Substitutions in a minibinder against an acetyltransferase from Intestinibaculum porci

Target acetyltransferase sequence: MSVRRVFQDPAGFAGVGDVRIETMVRHYDITLDQEFDDQDGLETRYILLLDDTLPVATCRLHLENEAKIERVSVLPAYQHQGLGSKLLQEAEAWLKELGYYHIVITSRDEAVGFYEKNGYKRMDKAPLDAGLFVCIYVEKELGE

Starting minibinder sequence: QKFTKEDLKELLEFFKKFYNKYGDNGKKKYLKYFFKFAKPWLKVFLEQYGIDVDIDDLDDEELLRYIEKLVEEFEQ

Structure prediction before any mutation:
């Protein structure tokens, strides 16, 4: 399993899109405009995991006012193999290198347990109704 | 940002995978979306190599064919 840090990387971004299309657009039957928003692009950072040359897992890093990990996606055939935790580890390492030590995630309700197992804690904050999904805020402080 | 000939080849290989995986309908639908984000990089690439072609006028299939042509020319 190889790791690619995607930033101003058109080929890497295409691989990110491939995973998100397969997981969200095709599997959950949501539209391209619902899945990809105005924060997607070459100026946005992503972690991409590849099995040889095959994109299999990705997440999006958001760096405006606070560090966020978003759009955690793993191909169905590769789920339950620790790749979600691998994505978080790689994203957290890169964010720490960039000077960010506090990470917030807006988690789907059914995924909160996954983030808790990876050291995230629920915030005392009302859930976010994002239309398609209700999201729970979780957070983590990275150590030195 | 330096955009190398190998980066262009890698981009082409990913787009070919989209085409083979999703067929003609998927190609038009998904590649159009990703070319919107890839064009700024391709413009930098063309400028770096002194190529004066306005890719904004190309549709997605024309752009894919143009990229294929460039990769072939660079492999000589």
């Amino acid at each position: 399993m190889s790791v690619r840090r995607v930033f101003q990387d058109p080929a890497g971004f295409a691989g990110v899109g491939d995973v998100r299309i397969e997981t969200m657009v095709r599997h959950y039957d949501i539209t391209l405009d619902q899945e990809f928003d105005d924060q997607d692009g070459l100026e946005t950072r992503y972690i991409l995991l590849l099995d040889d040359t095959l994109p299999v897992a990705t997440c999006r890093l958001h760096l405006e006012n606070e560090a966020k990990i978003e759009r955690v996606s793993v191909l169905p055939a590769y789920q339950h193999q620790g790749l979600g935790s691998k994505l978080l580890q790689e994203a957290e390492a890169w964010l720490k290198e960039l000077g960010y030590y506090h990470i917030v995630i807006t988690s789907r309700d059914e995924a909160v347990g996954f983030y808790e197992k990876n050291g995230y804690k629920r915030m005392d904050k009302a859930p976010l109704d994002a239309g398609l999904f209700v999201c729970i805020y979780v957070e983590k402080e990275l150590g030195e | 940002q330096k955009f190398t000939k190998e980066d262009l080849k890698e981009l082409l290989e990913f787009f070919k995978k989209f085409y083979n995986k999703y067929g003609d309908n998927g190609k038009k639908k998904y590649l159009k979306y990703f070319f919107k984000f890839a064009k700024p990089w391709l413009k930098v690439f063309l400028e770096q190599y002194g190529i004066d072609v306005d890719i904004d006028d190309l549709d997605d299939e024309e752009l894919l064919r143009y990229i294929e042509k460039l990769v072939e020319e660079f492999e000589q």

All structures and changes in binding described here are computed, and none has been measured experimentally.

1. The starting design serves as the reference until a variant improves on it. The first step changes binder glutamate 10 to leucine, tyrosine 30 to leucine and phenylalanine 37 to tyrosine. Glu10 forms a salt bridge with target Arg4, Tyr30 rests on target Ile21 and Leu32, and Phe37 meets target Phe13, Asp40 and Gly41. Predicted affinity decreases, and the variant is set aside. It cannot be placed reliably on the target; losing the salt bridge may contribute, but no substitution can be singled out.

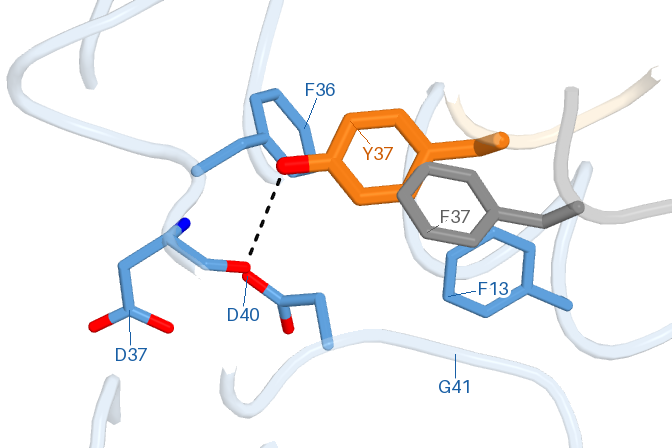
Phenylalanine 37 to tyrosine near target Phe13, Asp40 and Gly41, with the old side chain gray, the new one orange and target residues blue. In every panel, a dashed line is a polar contact in that particular model; a bond that most other predictions lack is treated as absent in the text.

2. Binder Trp41, in the second helix, lies against target Pro10 and Leu42. With tryptophan 41 to lysine, the design is predicted to bind worse, so the reference stands. No dependable binding geometry emerges. A flexible, charged side chain is probably a poor replacement for a broad ring on this nonpolar patch.

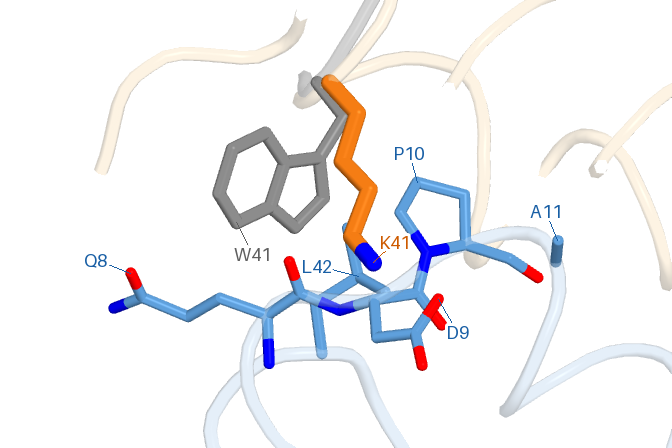
Tryptophan 41 to lysine, overlaid on the reference pose, near target Pro10 and Leu42.

3. This step combines lysine 21 to arginine, tyrosine 30 to isoleucine and phenylalanine 37 to leucine. Binder Lys21 pairs with target Asp18 and Glu22, while the two rings cover the region around target Ile21, Leu32 and Phe13. Predicted affinity is essentially unchanged, and the reference is kept. Arg21 still pairs with target Glu22, Ile30 touches target Leu32 and Leu37 touches target Phe13. Preserving the charge and the hydrophobic character seems to be enough here.

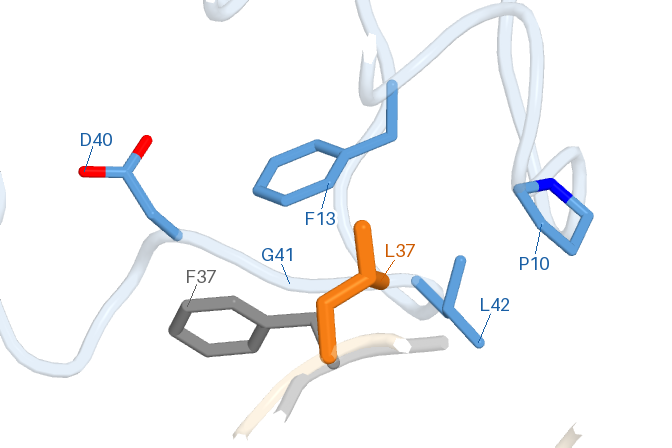
Phenylalanine 37 to leucine near target Phe13, Asp40 and Gly41.

4. Next comes phenylalanine 37 to tryptophan alone, enlarging the binder ring beside target Phe13, Asp40 and Gly41. The variant is predicted to bind about as well as the reference and does not replace it. Trp37 contacts target Phe13 and Phe36, while binder Lys21 and Tyr22 lose some packing. The extra bulk appears to redistribute contact without net benefit.

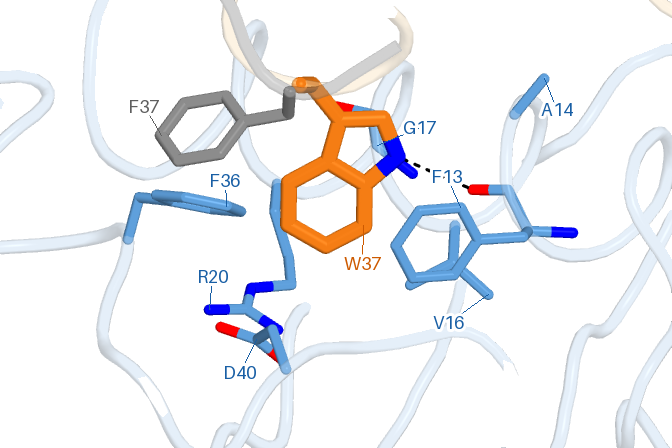
Phenylalanine 37 to tryptophan near target Phe13 and Phe36, with the old binder overlaid on the new pose.

5. Tryptophan 41 to leucine puts an aliphatic side chain where the binder's ring meets target Pro10 and Leu42. Predicted affinity decreases, and Trp41 stays. The variant's position on the target is uncertain. Since both leucine and lysine fall short, hydrophobicity alone seems insufficient, and the large flat surface of tryptophan probably matters.

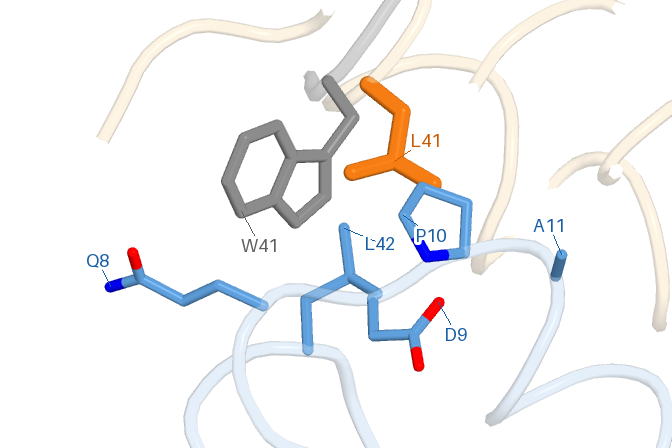
Tryptophan 41 to leucine, overlaid on the reference pose, near target Pro10 and Leu42.

6. The substitutions are phenylalanine 14 to serine and alanine 38 to isoleucine. Binder Phe14 covers target Ala11, Ala14, Gly15 and Pro55, whereas Ala38 has no consistent partner. There is no appreciable change in predicted affinity, and neither is retained. Ser14 only grazes the target alanines, but Ile38 reaches target Pro10 and Leu42. Either the ring at position 14 is dispensable or the new packing offsets its loss.

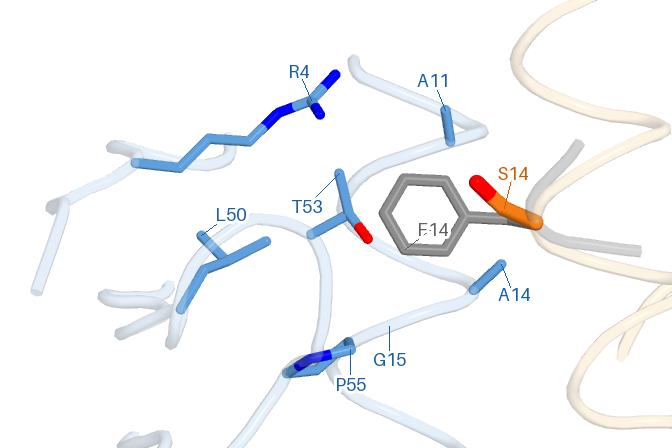
Phenylalanine 14 to serine near target Ala11, Ala14, Gly15 and Pro55.

7. This variant carries tyrosine 22 to phenylalanine, lysine 29 to histidine and tryptophan 41 to tyrosine. In the reference, Tyr22 hydrogen-bonds to target Asp18 and Glu22, Lys29 touches target Leu32, and Trp41 covers target Pro10 and Leu42. It is predicted to bind much worse and is discarded. No convincing complex is obtained. Removing the hydroxyl at 22 and shrinking the ring at 41 are both plausible causes.

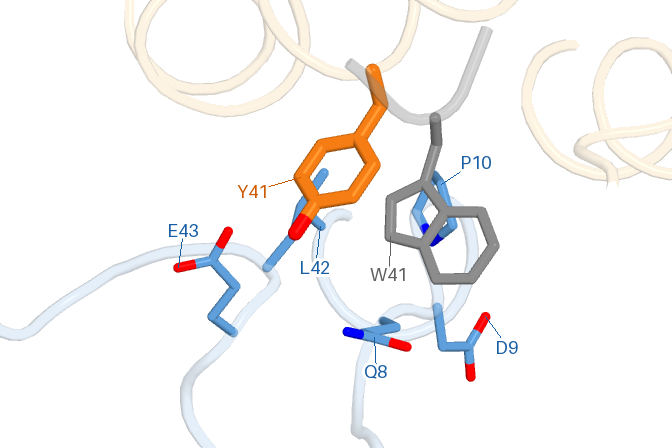
Tryptophan 41 to tyrosine near target Pro10 and Leu42.

8. Here the binder receives glutamate 10 to phenylalanine, tyrosine 22 to aspartate and phenylalanine 34 to tyrosine. The original residues contact, respectively, target Arg4, target Asp18 and Glu22, and target Phe13, Gly17, Ile21 and Phe36. A decrease in predicted affinity leaves the reference in place. The arrangement of the complex is unresolved, but the salt bridge to Arg4 is no longer possible, and Asp22 could be repelled by the target's carboxylates.

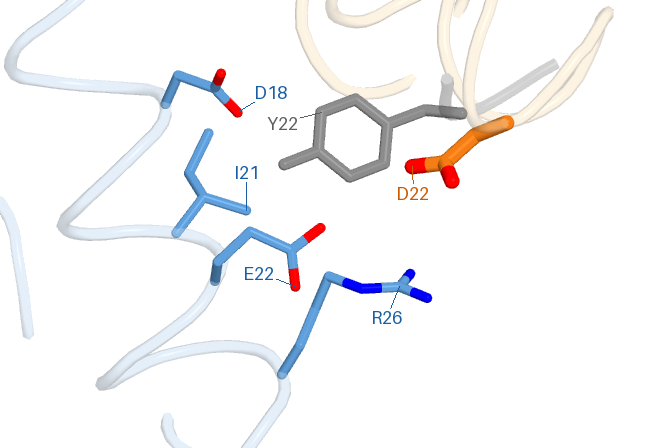
Tyrosine 22 to aspartate, overlaid on the reference pose, near target Asp18, Ile21, Glu22 and Arg26.

9. Binder Leu11, in the first helix, sits against target Pro10 and Ala11. With leucine 11 to phenylalanine, predicted affinity increases, and this variant becomes the reference. Phe11 keeps both partners and extends to target Ala14. These small nonpolar side chains offer a shallow surface that a ring probably covers more fully.

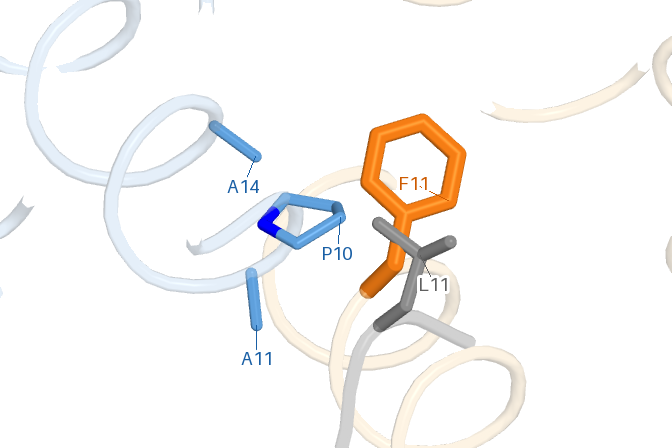
Leucine 11 to phenylalanine near target Pro10, Ala11 and Ala14.

10. The next step introduces phenylalanine 14 to valine, phenylalanine 18 to leucine and tyrosine 33 to phenylalanine. Binder Phe14 now touches target Ala11 and Leu50, and Phe18 touches target Asp18 and Ile21. Tyr33 rests on target Leu32 and Phe36 and hydrogen-bonds to target Asp33. The design is predicted to bind much better, and all three substitutions enter the reference. Val14 keeps target Ala11, Leu18 makes only light contact, and Phe33 retains its packing without the hydrogen bond. Elsewhere, binder Phe15 reaches target Ala14, and binder Tyr22 bonds to target Asp18 instead of Glu22. Smaller side chains may let the first helix settle better, though the contacts neither explain so large a gain nor identify its source.

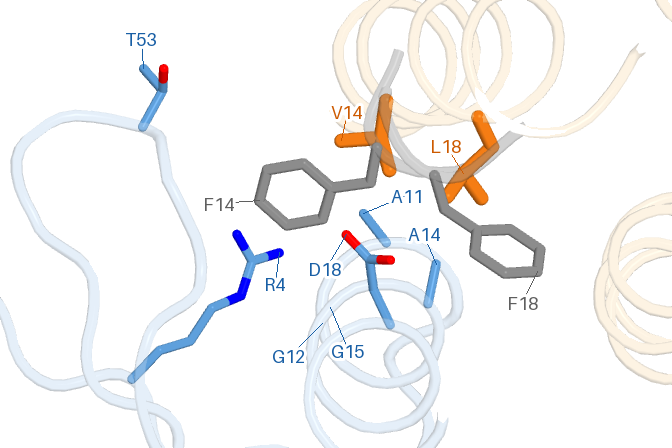
Phenylalanine 14 to valine and phenylalanine 18 to leucine near target Ala11, Ala14 and Asp18.

11. Tryptophan 41 to histidine is paired with leucine 64 to methionine. Binder Trp41 contacts target Pro10, while Leu64, in the third helix, makes no lasting contact. Predicted affinity decreases sharply, and the pair is dropped. His41 touches target Gln8, Pro10 and Leu42, and Met64 stays clear of the target. A smaller, more polar ring may bury the patch less well despite touching it, although an effect of Met64 on the fold cannot be excluded.

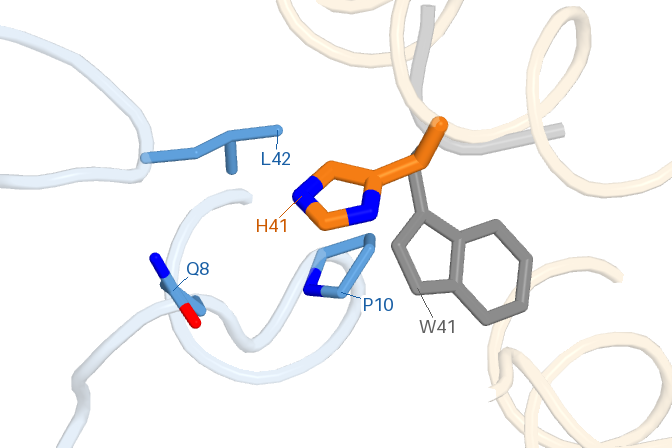
Tryptophan 41 to histidine near target Gln8, Pro10 and Leu42.

12. Lysine 21 to histidine and phenylalanine 33 to leucine alter the binder's salt bridges to target Asp18 and Glu22 and its packing on target Leu32 and Phe36. The variant is predicted to bind far worse and is not kept. Leu33 preserves that packing and adds target Ile21, but His21 loses hold of the target. The shorter, mostly neutral histidine is the likelier cause, since arginine was tolerated in step 3.

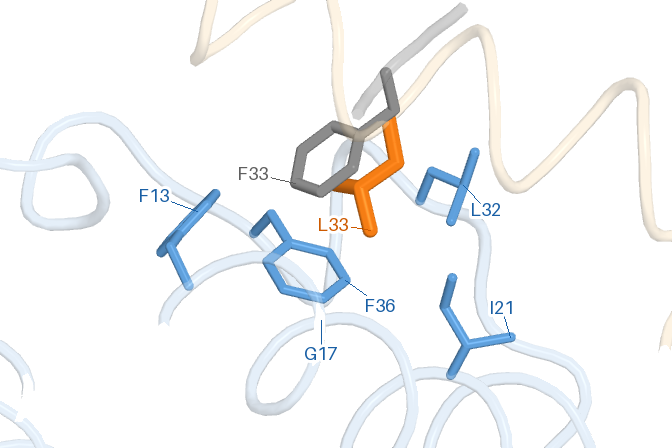
Phenylalanine 33 to leucine near target Ile21, Leu32 and Phe36.

13. This step makes glutamate 10 to aspartate, lysine 21 to leucine and phenylalanine 34 to arginine. Binder Glu10 and Lys21 supply the salt bridges, and Phe34 now lies over target Ala14, Gly17, Asp18 and Ile21. Predicted affinity decreases greatly, so the reference remains. The binder has no well-defined placement. Shortening one charged side chain, removing another and putting a charge on a largely nonpolar surface could each be responsible.

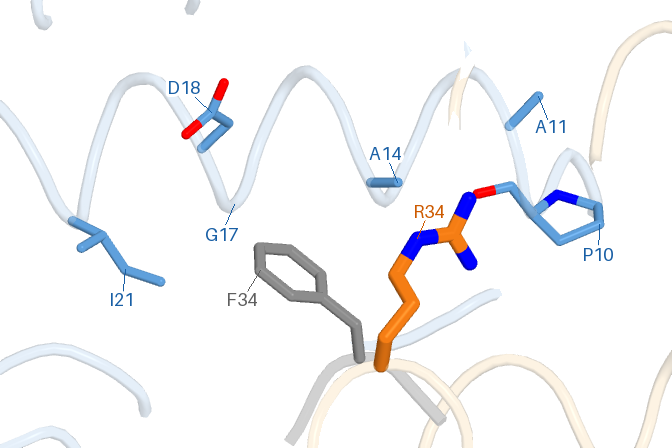
Phenylalanine 34 to arginine, overlaid on the reference pose, near target Ala14, Gly17, Asp18 and Ile21.

14. Lysine 17 to tyrosine accompanies lysine 27 to tryptophan. Binder Lys17 hydrogen-bonds to target Thr53, and Lys27 lies close to the similarly charged target Arg26. This combination is predicted to bind worse and is left behind. Tyr17 merely brushes target Asp18 and Leu54, and Trp27 finds no stable partner. Any relief of repulsion is apparently outweighed, perhaps by the lost hydrogen bond.

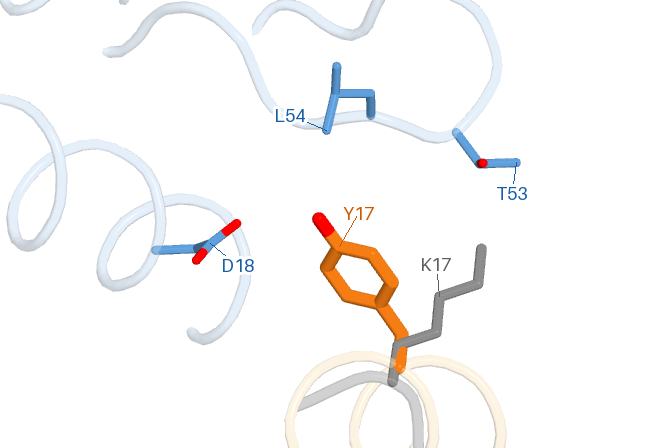
Lysine 17 to tyrosine near target Asp18, Thr53 and Leu54.

15. The substitutions are glutamine 1 to methionine and phenylalanine 15 to methionine. Binder Gln1 makes marginal contact with target Gln8, and Phe15 touches target Ala14. Predicted affinity increases, and both pass into the reference. Met1 packs against target Gln8, while Met15 has no persistent target contact. Binder Leu18 settles onto target Ala14, and binder Phe33 gains target Gly17 and Ile21. Either the terminal contact or this repacking may account for the improvement.

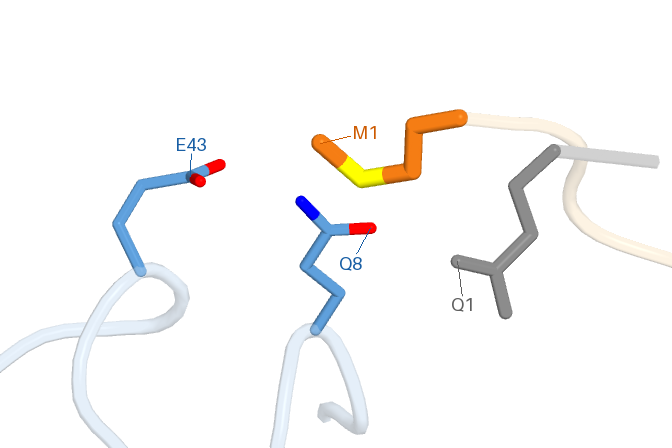
Glutamine 1 to methionine near target Gln8 and Glu43.

16. This variant has phenylalanine 34 to isoleucine, tryptophan 41 to histidine and isoleucine 67 to leucine. Binder Phe34 spans target Ala14, Gly17, Asp18 and Ile21, Trp41 covers target Pro10 and Leu42, and Ile67 is outside the interface. It is predicted to bind worse, and the reference holds. Ile34 touches only target Phe13, His41 shifts to target Leu42 and Glu43, and Leu67 makes no contact. Replacing two large rings probably leaves their patches poorly covered.

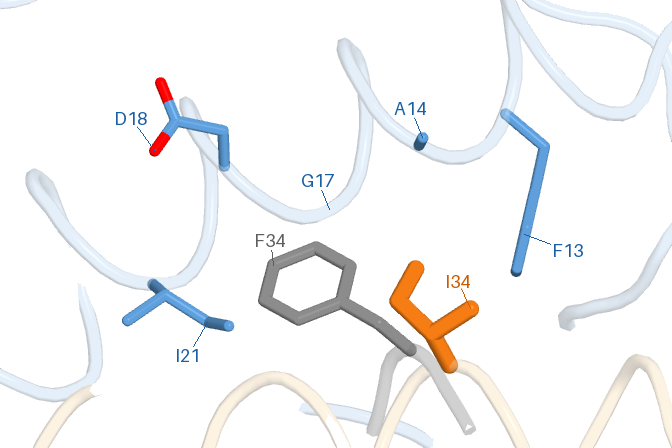
Phenylalanine 34 to isoleucine near target Phe13, Ala14, Gly17 and Ile21.

17. Methionine 1 to phenylalanine and phenylalanine 34 to valine change the binder residues facing target Gln8 and the helix around target Gly17. A large decrease in predicted affinity follows, and both are rejected. Phe1 still meets Gln8, but Val34 no longer engages the target, and binder Tyr30 loses target Val25 and Arg26. Valine is probably too short to reach a surface where glycine offers no side chain.

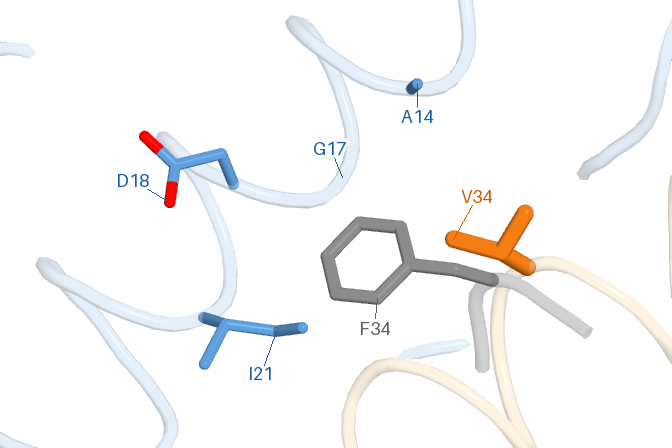
Phenylalanine 34 to valine near target Ala14, Gly17, Asp18 and Ile21.

18. Tyrosine 19 to glutamate changes a first-helix binder residue with no regular target contact. The design is predicted to bind much worse, so Tyr19 is retained. Glu19 also stays away from the target, yet binder Phe33 loses target Phe13 and Gly17. Direct contacts at position 19 cannot explain this. The tyrosine may support the binder's fold, or the added negative charge may be unfavorable near an acidic target surface.

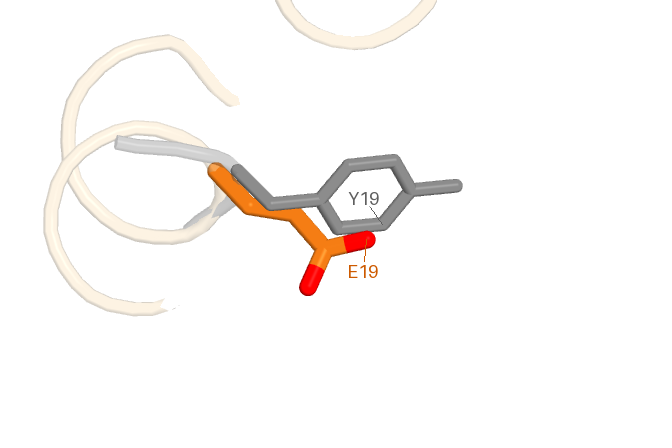
Tyrosine 19 to glutamate, with no target residue near enough to be drawn.

19. Phenylalanine 34 to isoleucine, phenylalanine 37 to methionine and tryptophan 41 to histidine are made together. These binder rings cover the target from Ile21 across Ala14 and Phe13 to Pro10 and Leu42. Predicted affinity decreases steeply, and the reference is unchanged. Ile34 keeps only target Ala14, Met37 touches target Phe13 and Asp40, and His41 meets target Gln8, Pro10 and Leu42. Binder Tyr30 also loses much of its packing, suggesting that the aromatic row seats the second helix as a whole.

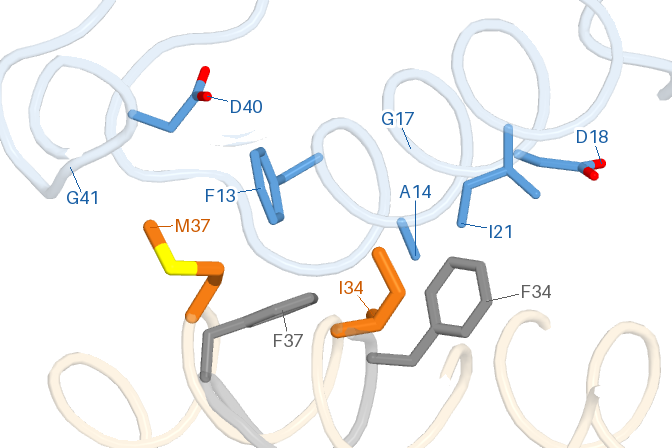
Phenylalanine 37 to methionine and phenylalanine 34 to isoleucine near target Phe13, Ala14 and Asp40.

The best design overall is the reference from step 15, which carries Met1, Phe11, Val14, Met15, Leu18 and Phe33. It is predicted to bind much better than the starting design, and its interface is modelled with confidence.

Final minibinder sequence: MKFTKEDLKEFLEVMKKLYNKYGDNGKKKYLKFFFKFAKPWLKVFLEQYGIDVDIDDLDDEELLRYIEKLVEEFEQ

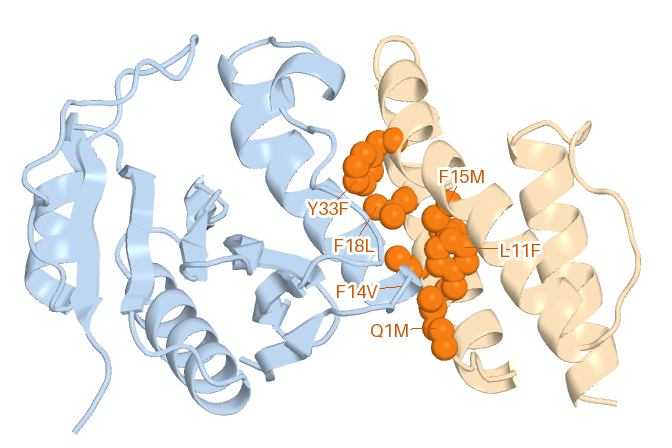
The final complex, with the target pale blue, the binder pale orange and side chains that differ from the start as orange spheres.

For this target, the predictions favor a row of aromatic residues on the binder's second helix: Tyr30 on target Ile21, Val25 and Leu32, Phe33 and Phe34 around target Gly17, Phe37 beside target Phe13, and Trp41 on target Pro10 and Leu42. The case for Trp41 is the most direct. Every variant lacking Phe34 also fares worse, though always with other substitutions, while positions 30 and 37 tolerate some hydrophobic alternatives.

On the binder's first helix, the predictions favor phenylalanine at 11 against target Pro10 and, as part of combined changes, smaller nonpolar residues at 14, 15 and 18, along with methionine at the N-terminus. They also support keeping the binder's polar contacts: Glu10 with target Arg4, Lys17 with target Thr53, a long positive side chain at 21 beside target Asp18 and Glu22, and Tyr22 with target Asp18. They argue against shrinking the rings at 34 and 41, removing the salt bridges, or placing glutamate at 19, even though that position does not touch the target.